Tuning a minibinder against a bacterial enoyl-CoA hydratase/isomerase family protein

The target enzyme: MYDYIKIEKRGPIAVLTLNRPDKLNAIDLPMKKEIHRALDELEADSDVRVVIMTGAGRAFSSGHDMTAPRSELPEFESLEEEERLLTFDKPIIAAINGYALGDALQQAILCDIVVASEKAVLGFIGPRVGAICYGAVWFLRQTVGWKRASELLLTCDQISAEEAYRIGLVNKVVPHEQLMPAAMEIAEKILKAAPLSIKYTKRLLRRGLFDADVKAAVHEATSVTIPSEDGKEAARAFKEKREPVFKGK

The starting minibinder: GKLSESEVQVPTEFLIRYLAEDPNDKEARKLARELFRDNPELEFYIDLFRVNAADVGVDYDELMAE

Predicted starting complex, target first:
């Protein structure tokens, strides 16, 4: 059924696992489309009430697959699959089991609730490689506020699970071996509530978080940054062991 | 030189991209050896490089032995 993810149902709780552990769960466009299709199937499945998303192996995900064709980037950055995650009508809990970088972190913070292992390391690299996770910009600002979002996105620094908790990016940090038990405990609490009340509570919580203006702004930004000369200069200067000379184009 | 995890992230991505274009790129191979010899404690980024280099036909242990 799926090449890049795994679905396991445990009664009314489904576990969606990013399942390329031999590549640290790197995300390419095919994997994003599988996640989208899985969310469609899980939403339609009357036996499923709550979803937990996690990574197989030692990482949640290393982010965008750096070996994927660059021709995928416009669609990969379109936010179509991220919008599906945001509009999913059942609760979804991210269980961050390790490194969650770039696009992977973007997907995790689009979940309703985030639990992190103490081993988790979170960050965005985009601007340093001439790219931007503009969906992350929009949602991160609303989650942790303008200044903390600016620091994360403009410096591209990684943060620990503990720092992520302190700034409000994740709901809970636990010892690594307690990650899935903690996520399951949260899911079990949600199961005690009426499903329609949960569905409409989630719809009200996300009202106004994502609209056509966000997608248009992202398209404009990626149209400028993906083909930019400065992104090429960054890689060239690195290889030539010199400081880059950026020209803003 | 010694780098933090945040500082090693960009070089690692560039090295993977260069080797994906040409697995026999001698300068990229040299830079990878230098980076990871100087930063042996950054295990996640070594693993990230190793798995992506293998995907394009570059064996990490052979590379580091050059």
């Amino acid at each position: 059924m799926y090449d890049y993810i795994k679905i396991e149902k445990r009664g009314p709780i489904a576990v969606l696992t990013l399942n390329r552990p031999d590549k640290l769960n790197a995300i390419d466009l095919p994997m994003k489309k599988e996640i989208h299709r899985a969310l469609d199937e899980l939403e339609a499945d009357s036996d499923v009430r709550v979803v937990i998303m996690t990574g197989a192996g030692r990482a949640f995900s290393s982010g965008h697959d750096m070996t994927a064709p660059r021709s995928e980037l416009p669609e990969f950055e379109s936010l179509e699959e991220e919008e599906r995650l945001l509009t999913f009508d059942k609760p979804i809990i991210a269980a961050i089991n390790g490194y969650a970088l770039g696009d992977a972190l973007q997907q995790a913070i689009l979940c309703d609730i985030v639990v992190a292992s103490e081993k988790a390391v979170l960050g965005f690299i985009g601007p340093r490689v001439g790219a931007i996770c503009y969906g992350a910009v929009w949602f991160l600002r609303q989650t942790v506020g303008w200044k903390r979002a600016s620091e994360l996105l403009l410096t591209c620094d990684q943060i620990s699970a503990e720092e992520a908790y302190r700034i409000g990016l994740v709901n809970k940090v636990v010892p690594h071996e307690q990650l899935m038990p903690a996520a399951m405990e949260i899911a079990e609490k949600i199961l005690k509530a009426a499903p329609l009340s949960i569905k409409y509570t989630k719809r009200l919580l996300r009202r106004g978080l994502f609209d056509a203006d966000v997608k248009a702004a992202v398209h404009e930004a990626t149209s400028v940054t993906i083909p930019s000369e400065d992104g090429k200069e960054a890689a060239r200067a690195f290889k030539e062991k010199r400081e880059p000379v950026f020209k803003g184009k | 030189g010694k780098l933090s995890e945040s500082e090693v992230q960009v070089p690692t991505e560039f090295l993977i991209r260069y080797l994906a274009e040409d697995p026999n790129d001698k300068e990229a191979r040299k830079l990878a050896r230098e980076l990871f010899r100087d930063n042996p404690e950054l295990e996640f980024y070594i693993d990230l490089f190793r798995v992506n280099a293998a995907d394009v036909g570059v064996d990490y242990d052979e590379l580091m032995a050059e």

Every structure here, and every verdict on whether a mutation strengthens, weakens or maintains binding, is computed rather than measured.

Binder A28, in helix 2, only grazes target K239. What does A28W do?

Result: It ranks lower than the start, which remains the running best. Tryptophan finds no steady partner, and binder L48 loses target M66. The added bulk may disturb how the helices sit.

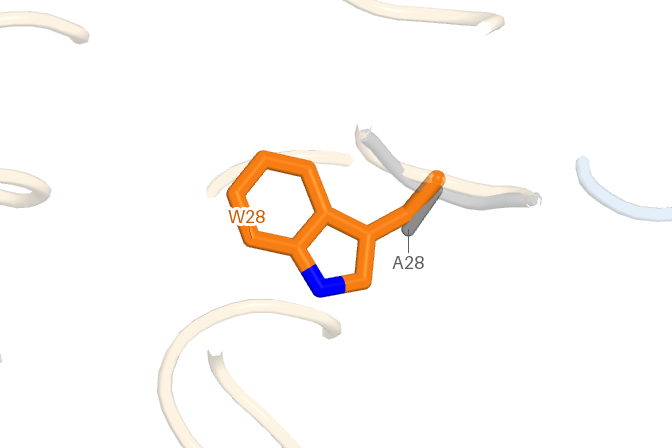
A28W, with the old side chain gray and the new one orange; target residues, blue in these close-ups, are too distant to appear. These views use one predicted model apiece and draw its polar contacts as dashes; the discussion ignores those that don't recur across predictions.

Binder F14, in helix 1, rests against target V129, A234, A235 and F238. How does F14L fare?

Result: The predicted effect is negative, and F14 stays. Leucine keeps A235 and F238 but loses V129 and A234, so it is probably too small to span this hydrophobic patch.

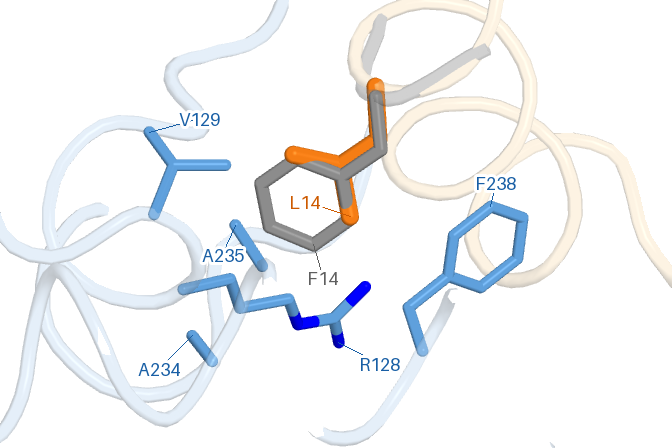
F14L beside target R128, V129, A234, A235 and F238.

Also in helix 1, P11 touches target F238, while Y18 lies against target A235 and K239 and hydrogen-bonds to the backbone of A235 and R236. What follows from P11A/Y18F?

Result: The pair ranks higher and becomes the running best. A11 still touches F238, and F18 gives up the hydrogen bonds but contacts A235, F238 and K239. Alanine may make a better helix than proline, or the plain ring may settle more snugly; this step cannot separate them.

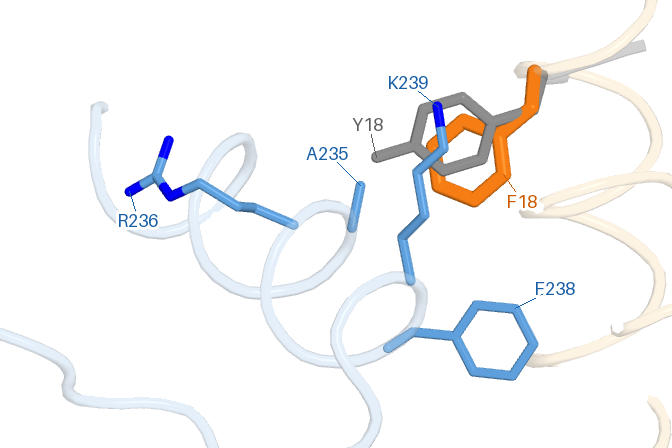
Y18F with target A235, R236, F238 and K239.

Binder Q9, in helix 1, now touches target I125 and hydrogen-bonds to target Q158, and F14 covers its hydrophobic patch. Where does Q9R/F14Y lead?

Result: The rank is essentially unchanged, and neither mutation is kept. R9 trades the hydrogen bond for contact with target L101, while Y14 keeps the patch and bonds to the backbone of target R128. Both may be neutral, or their effects may cancel.

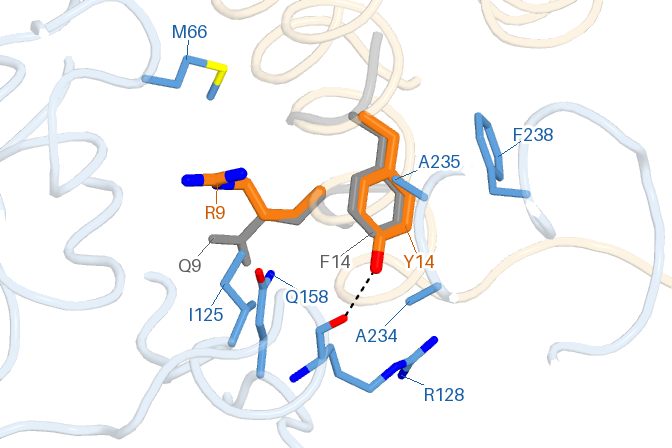
Q9R/F14Y among target M66, I125, R128, Q158, A234, A235 and F238.

The binder's F18 contacts target A235, F238 and K239. What happens with F18L?

Result: The predicted effect is neutral, so F18 remains. Leucine loses A235 but holds F238 and K239, suggesting that a nonpolar side chain can serve here without being aromatic.

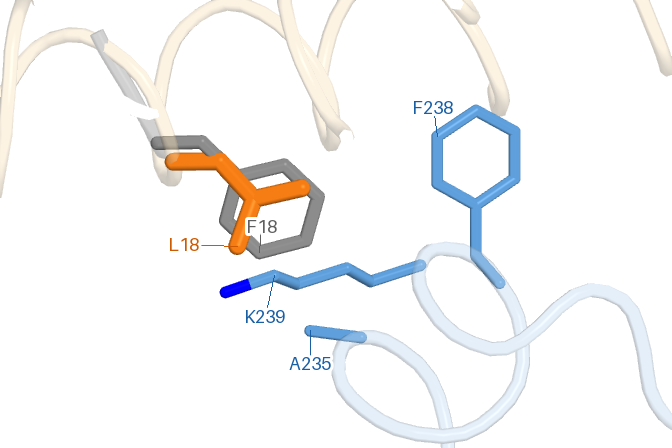
F18L near target A235, F238 and K239.

In helix 3, binder F44 sits among target L24, S62, Y99 and L101. What about F44M?

Result: It is predicted to destabilize the complex severely and is dropped. Methionine keeps Y99 and L101 and reaches target V121, but leaves L24 and S62. Binder E5 also loses its hydrogen bond to Y99. A broad, rigid ring probably fills this site better than a flexible chain.

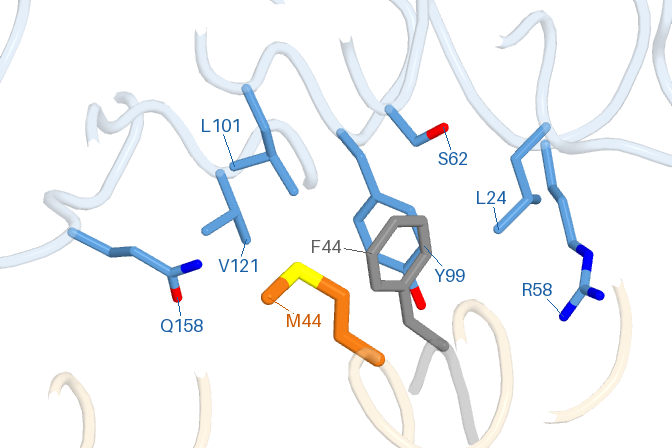
F44M surrounded by target L24, R58, S62, Y99, L101, V121 and Q158.

Back in helix 2, A28 lies just within reach of the positively charged target K239. What comes of A28E?

Result: It ranks far lower and is discarded. The model cannot place this binder with confidence, so its contacts offer no explanation. With tryptophan also ranking lower, the position may simply need a small residue.

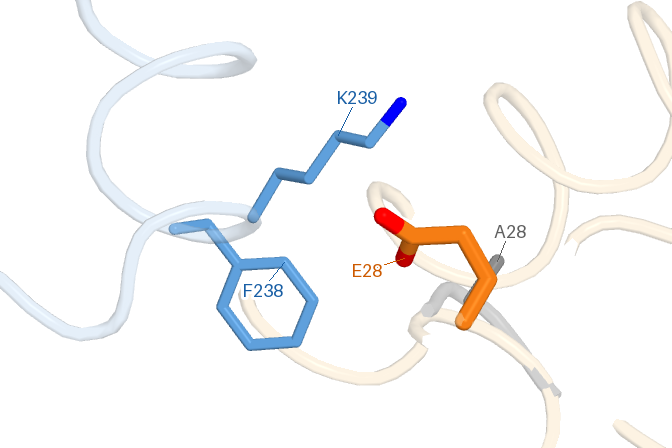
A28E with target F238 and K239.

Binder S6, in helix 1, only brushes target I125, R128, C156, D157 and Q158. How does S6H compare?

Result: The predicted effect is negative, and serine stays. Histidine hydrogen-bonds to R128 and D157 and presses against C156 and D157, so the contacts alone do not explain the decline. Stripping water from these polar groups may cost more than the bonds return.

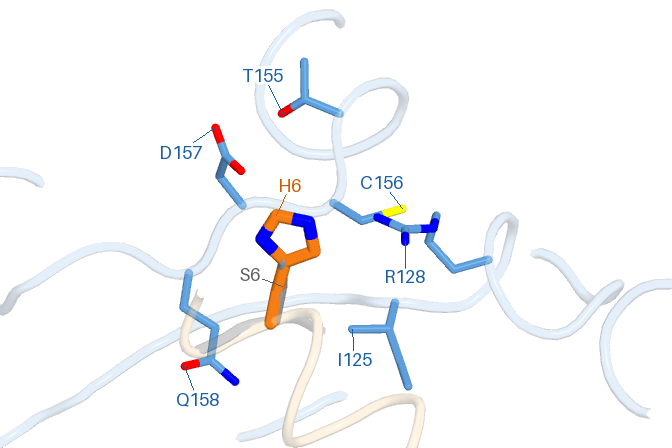
S6H alongside target I125, R128, T155, C156, D157 and Q158.

The binder's Q9 still leans on target I125 and bonds to target Q158. What does Q9L bring?

Result: It is predicted to stabilize the complex and joins P11A/Y18F in the running best. Leucine loses the hydrogen bond but packs against both L101 and I125 of the target. Arginine reached the same residues without a gain, although alongside F14Y, so leucine's uncharged, nonpolar surface may be what counts.

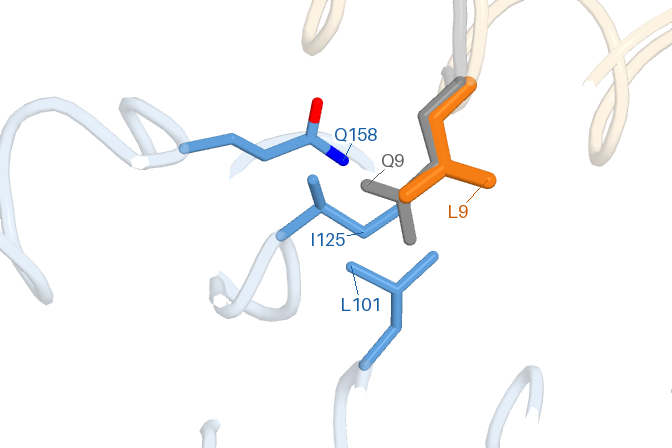
Q9L with target L101, I125 and Q158.

A20, in the binder's helix 1, has no lasting contact with the target. What is the effect of A20Q?

Result: It ranks about level and is not adopted. Glutamine just skims target M66 and T67, probably too lightly to matter.

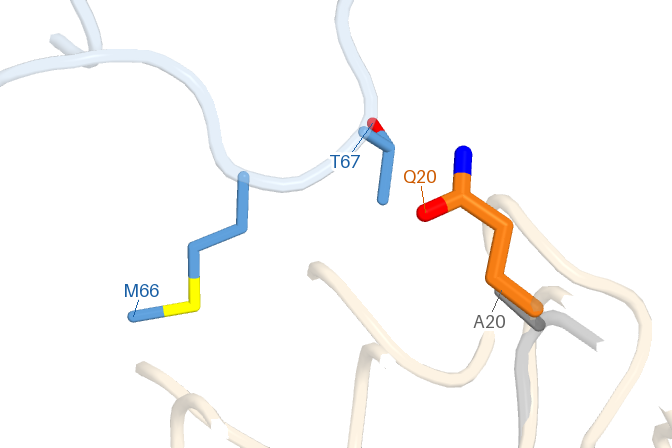
A20Q near target M66 and T67.

Binder D47, in helix 3, lies against target R58 and forms a salt bridge with it. How does D47E do?

Result: Predicted stability hardly moves, and D47 stays. Glutamate keeps the bridge and also touches target L24. Either acid appears able to pair with the flexible arginine.

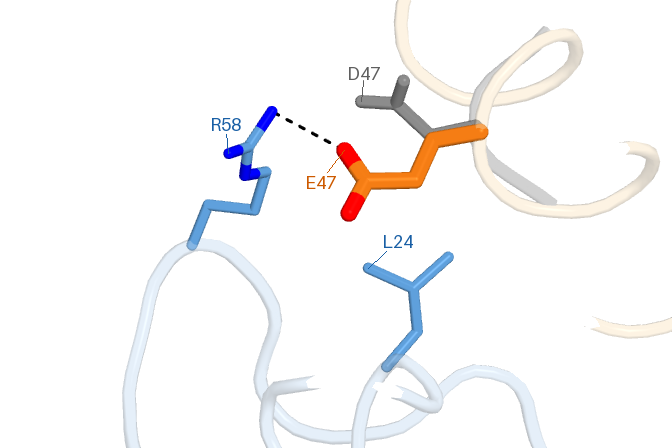
D47E beside target L24 and R58.

In helix 1, T12 grazes target M66 and I16 rests on it. What does T12V/I16M change?

Result: The predicted effect is neutral, and the running best stands. Both new side chains pack against M66, but binder E13 loses it. Contact around this methionine seems to be redistributed rather than improved.

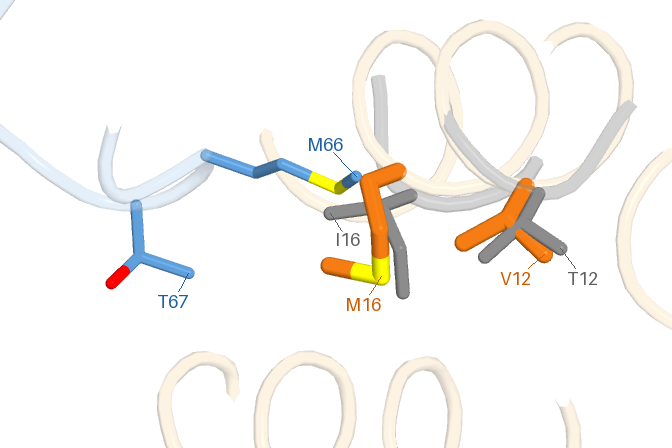
T12V/I16M with target M66 and T67.

Binder F18 now touches target A235 and K239, and L48, in helix 3, lies against target L24 and M66. How does F18K/L48V turn out?

Result: The pair ranks much lower and is set aside. K18 has no steady contact, whereas V48 keeps both partners. A positive charge near K239 is a plausible culprit, but valine is shorter and less suited to helices than leucine, and may share the blame.

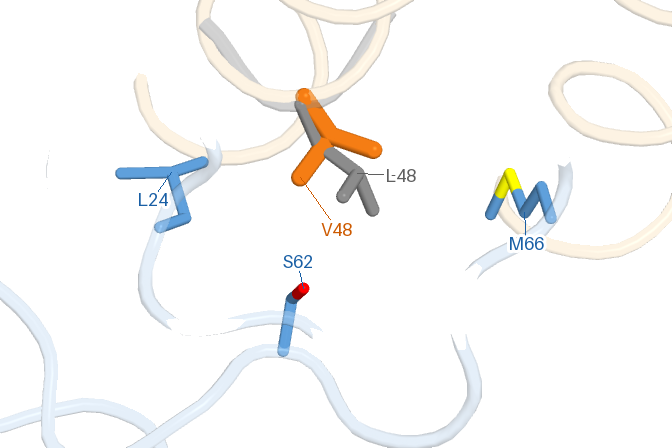
L48V with target L24, S62 and M66.

E13, in helix 1, contacts target M66 and V129, while L48 spans target L24 and M66. What follows from E13M/L48P?

Result: The predicted effect is strongly negative, so neither is kept. M13 exchanges V129 for target I125, P48 loses M66, and binder V10 slips off I125 and V129. Proline may distort helix 3, though neither mutation is tested alone.

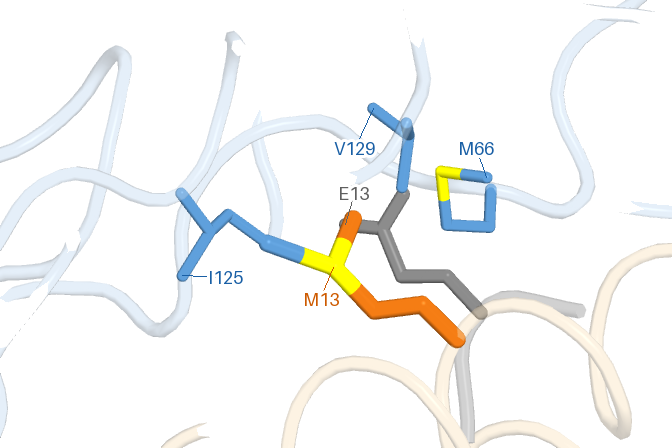
E13M among target M66, I125 and V129.

Binder A65, in helix 4, makes no steady contact with the target. What does A65N do?

Result: It ranks about the same and is not carried forward. Asparagine finds no partner either, as might be expected away from the interface.

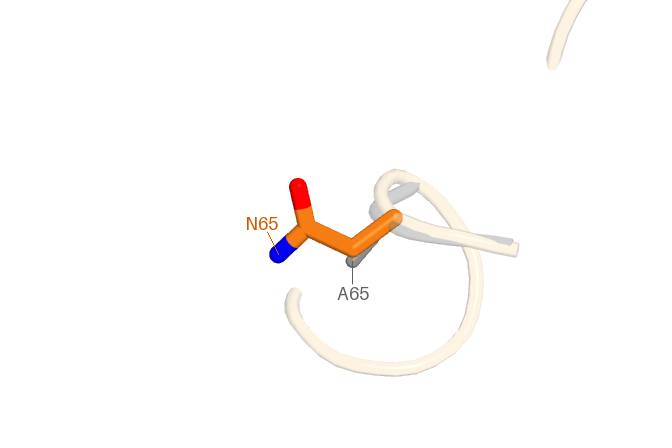
A65N, with no target residue near enough to show.

F14 covers target V129, A234, A235 and F238, and D25, in a binder loop, forms a salt bridge with target K239. What happens with F14Y/D25L?

Result: The pair is predicted to destabilize the complex greatly and is rejected. Y14 keeps the patch, but L25 cannot form the bridge, and binder E27 and L31 also lose K239. Since F14Y was tolerated alongside Q9R, D25L is the likelier cause, although Y14 lacks its earlier bond to target R128 here.

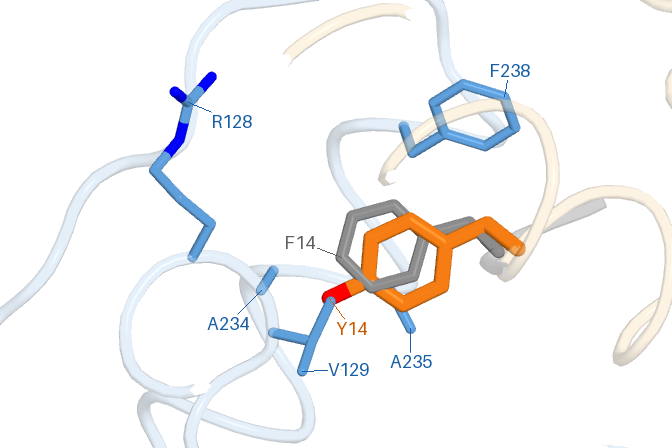
F14Y with target R128, V129, A234, A235 and F238.

The best design overall is Q9L/P11A/Y18F, which ranks far higher than the start and has a confidently predicted interface.

Its sequence: GKLSESEVLVATEFLIRFLAEDPNDKEARKLARELFRDNPELEFYIDLFRVNAADVGVDYDELMAE

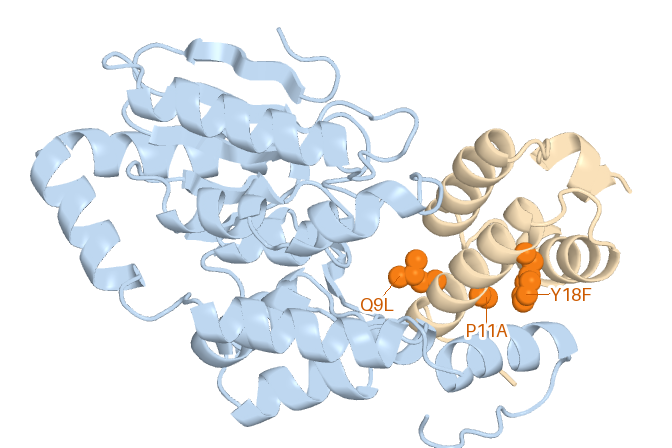
The final complex, with the target pale blue, the binder pale orange and the side chains that differ from the start as orange spheres.

What, then, does this target want? The predictions favor well-fitted nonpolar side chains at the heart of the interface. Phenylalanine at binder position 44 suits target L24, Y99 and L101, and an aromatic ring at 14 spans target V129, A234, A235 and F238. Leucine at 9 suits target L101 and I125. Phenylalanine or leucine serves at 18, beside target K239, in designs that also carry alanine at 11. Leucine at 48, against target L24 and M66, is worth retaining, though it was only replaced in paired mutations.

Around this core, the predictions favor acids facing the target's positive charges: either acid at binder position 47 for R58, and probably aspartate at 25 for K239. They disfavor giving up the rings at 14 and 44, enlarging A28 and putting histidine at 6. With less certainty, they also argue against lysine at 18 and proline in helix 3. Extra contacts or hydrogen bonds alone do not ensure stronger predicted binding.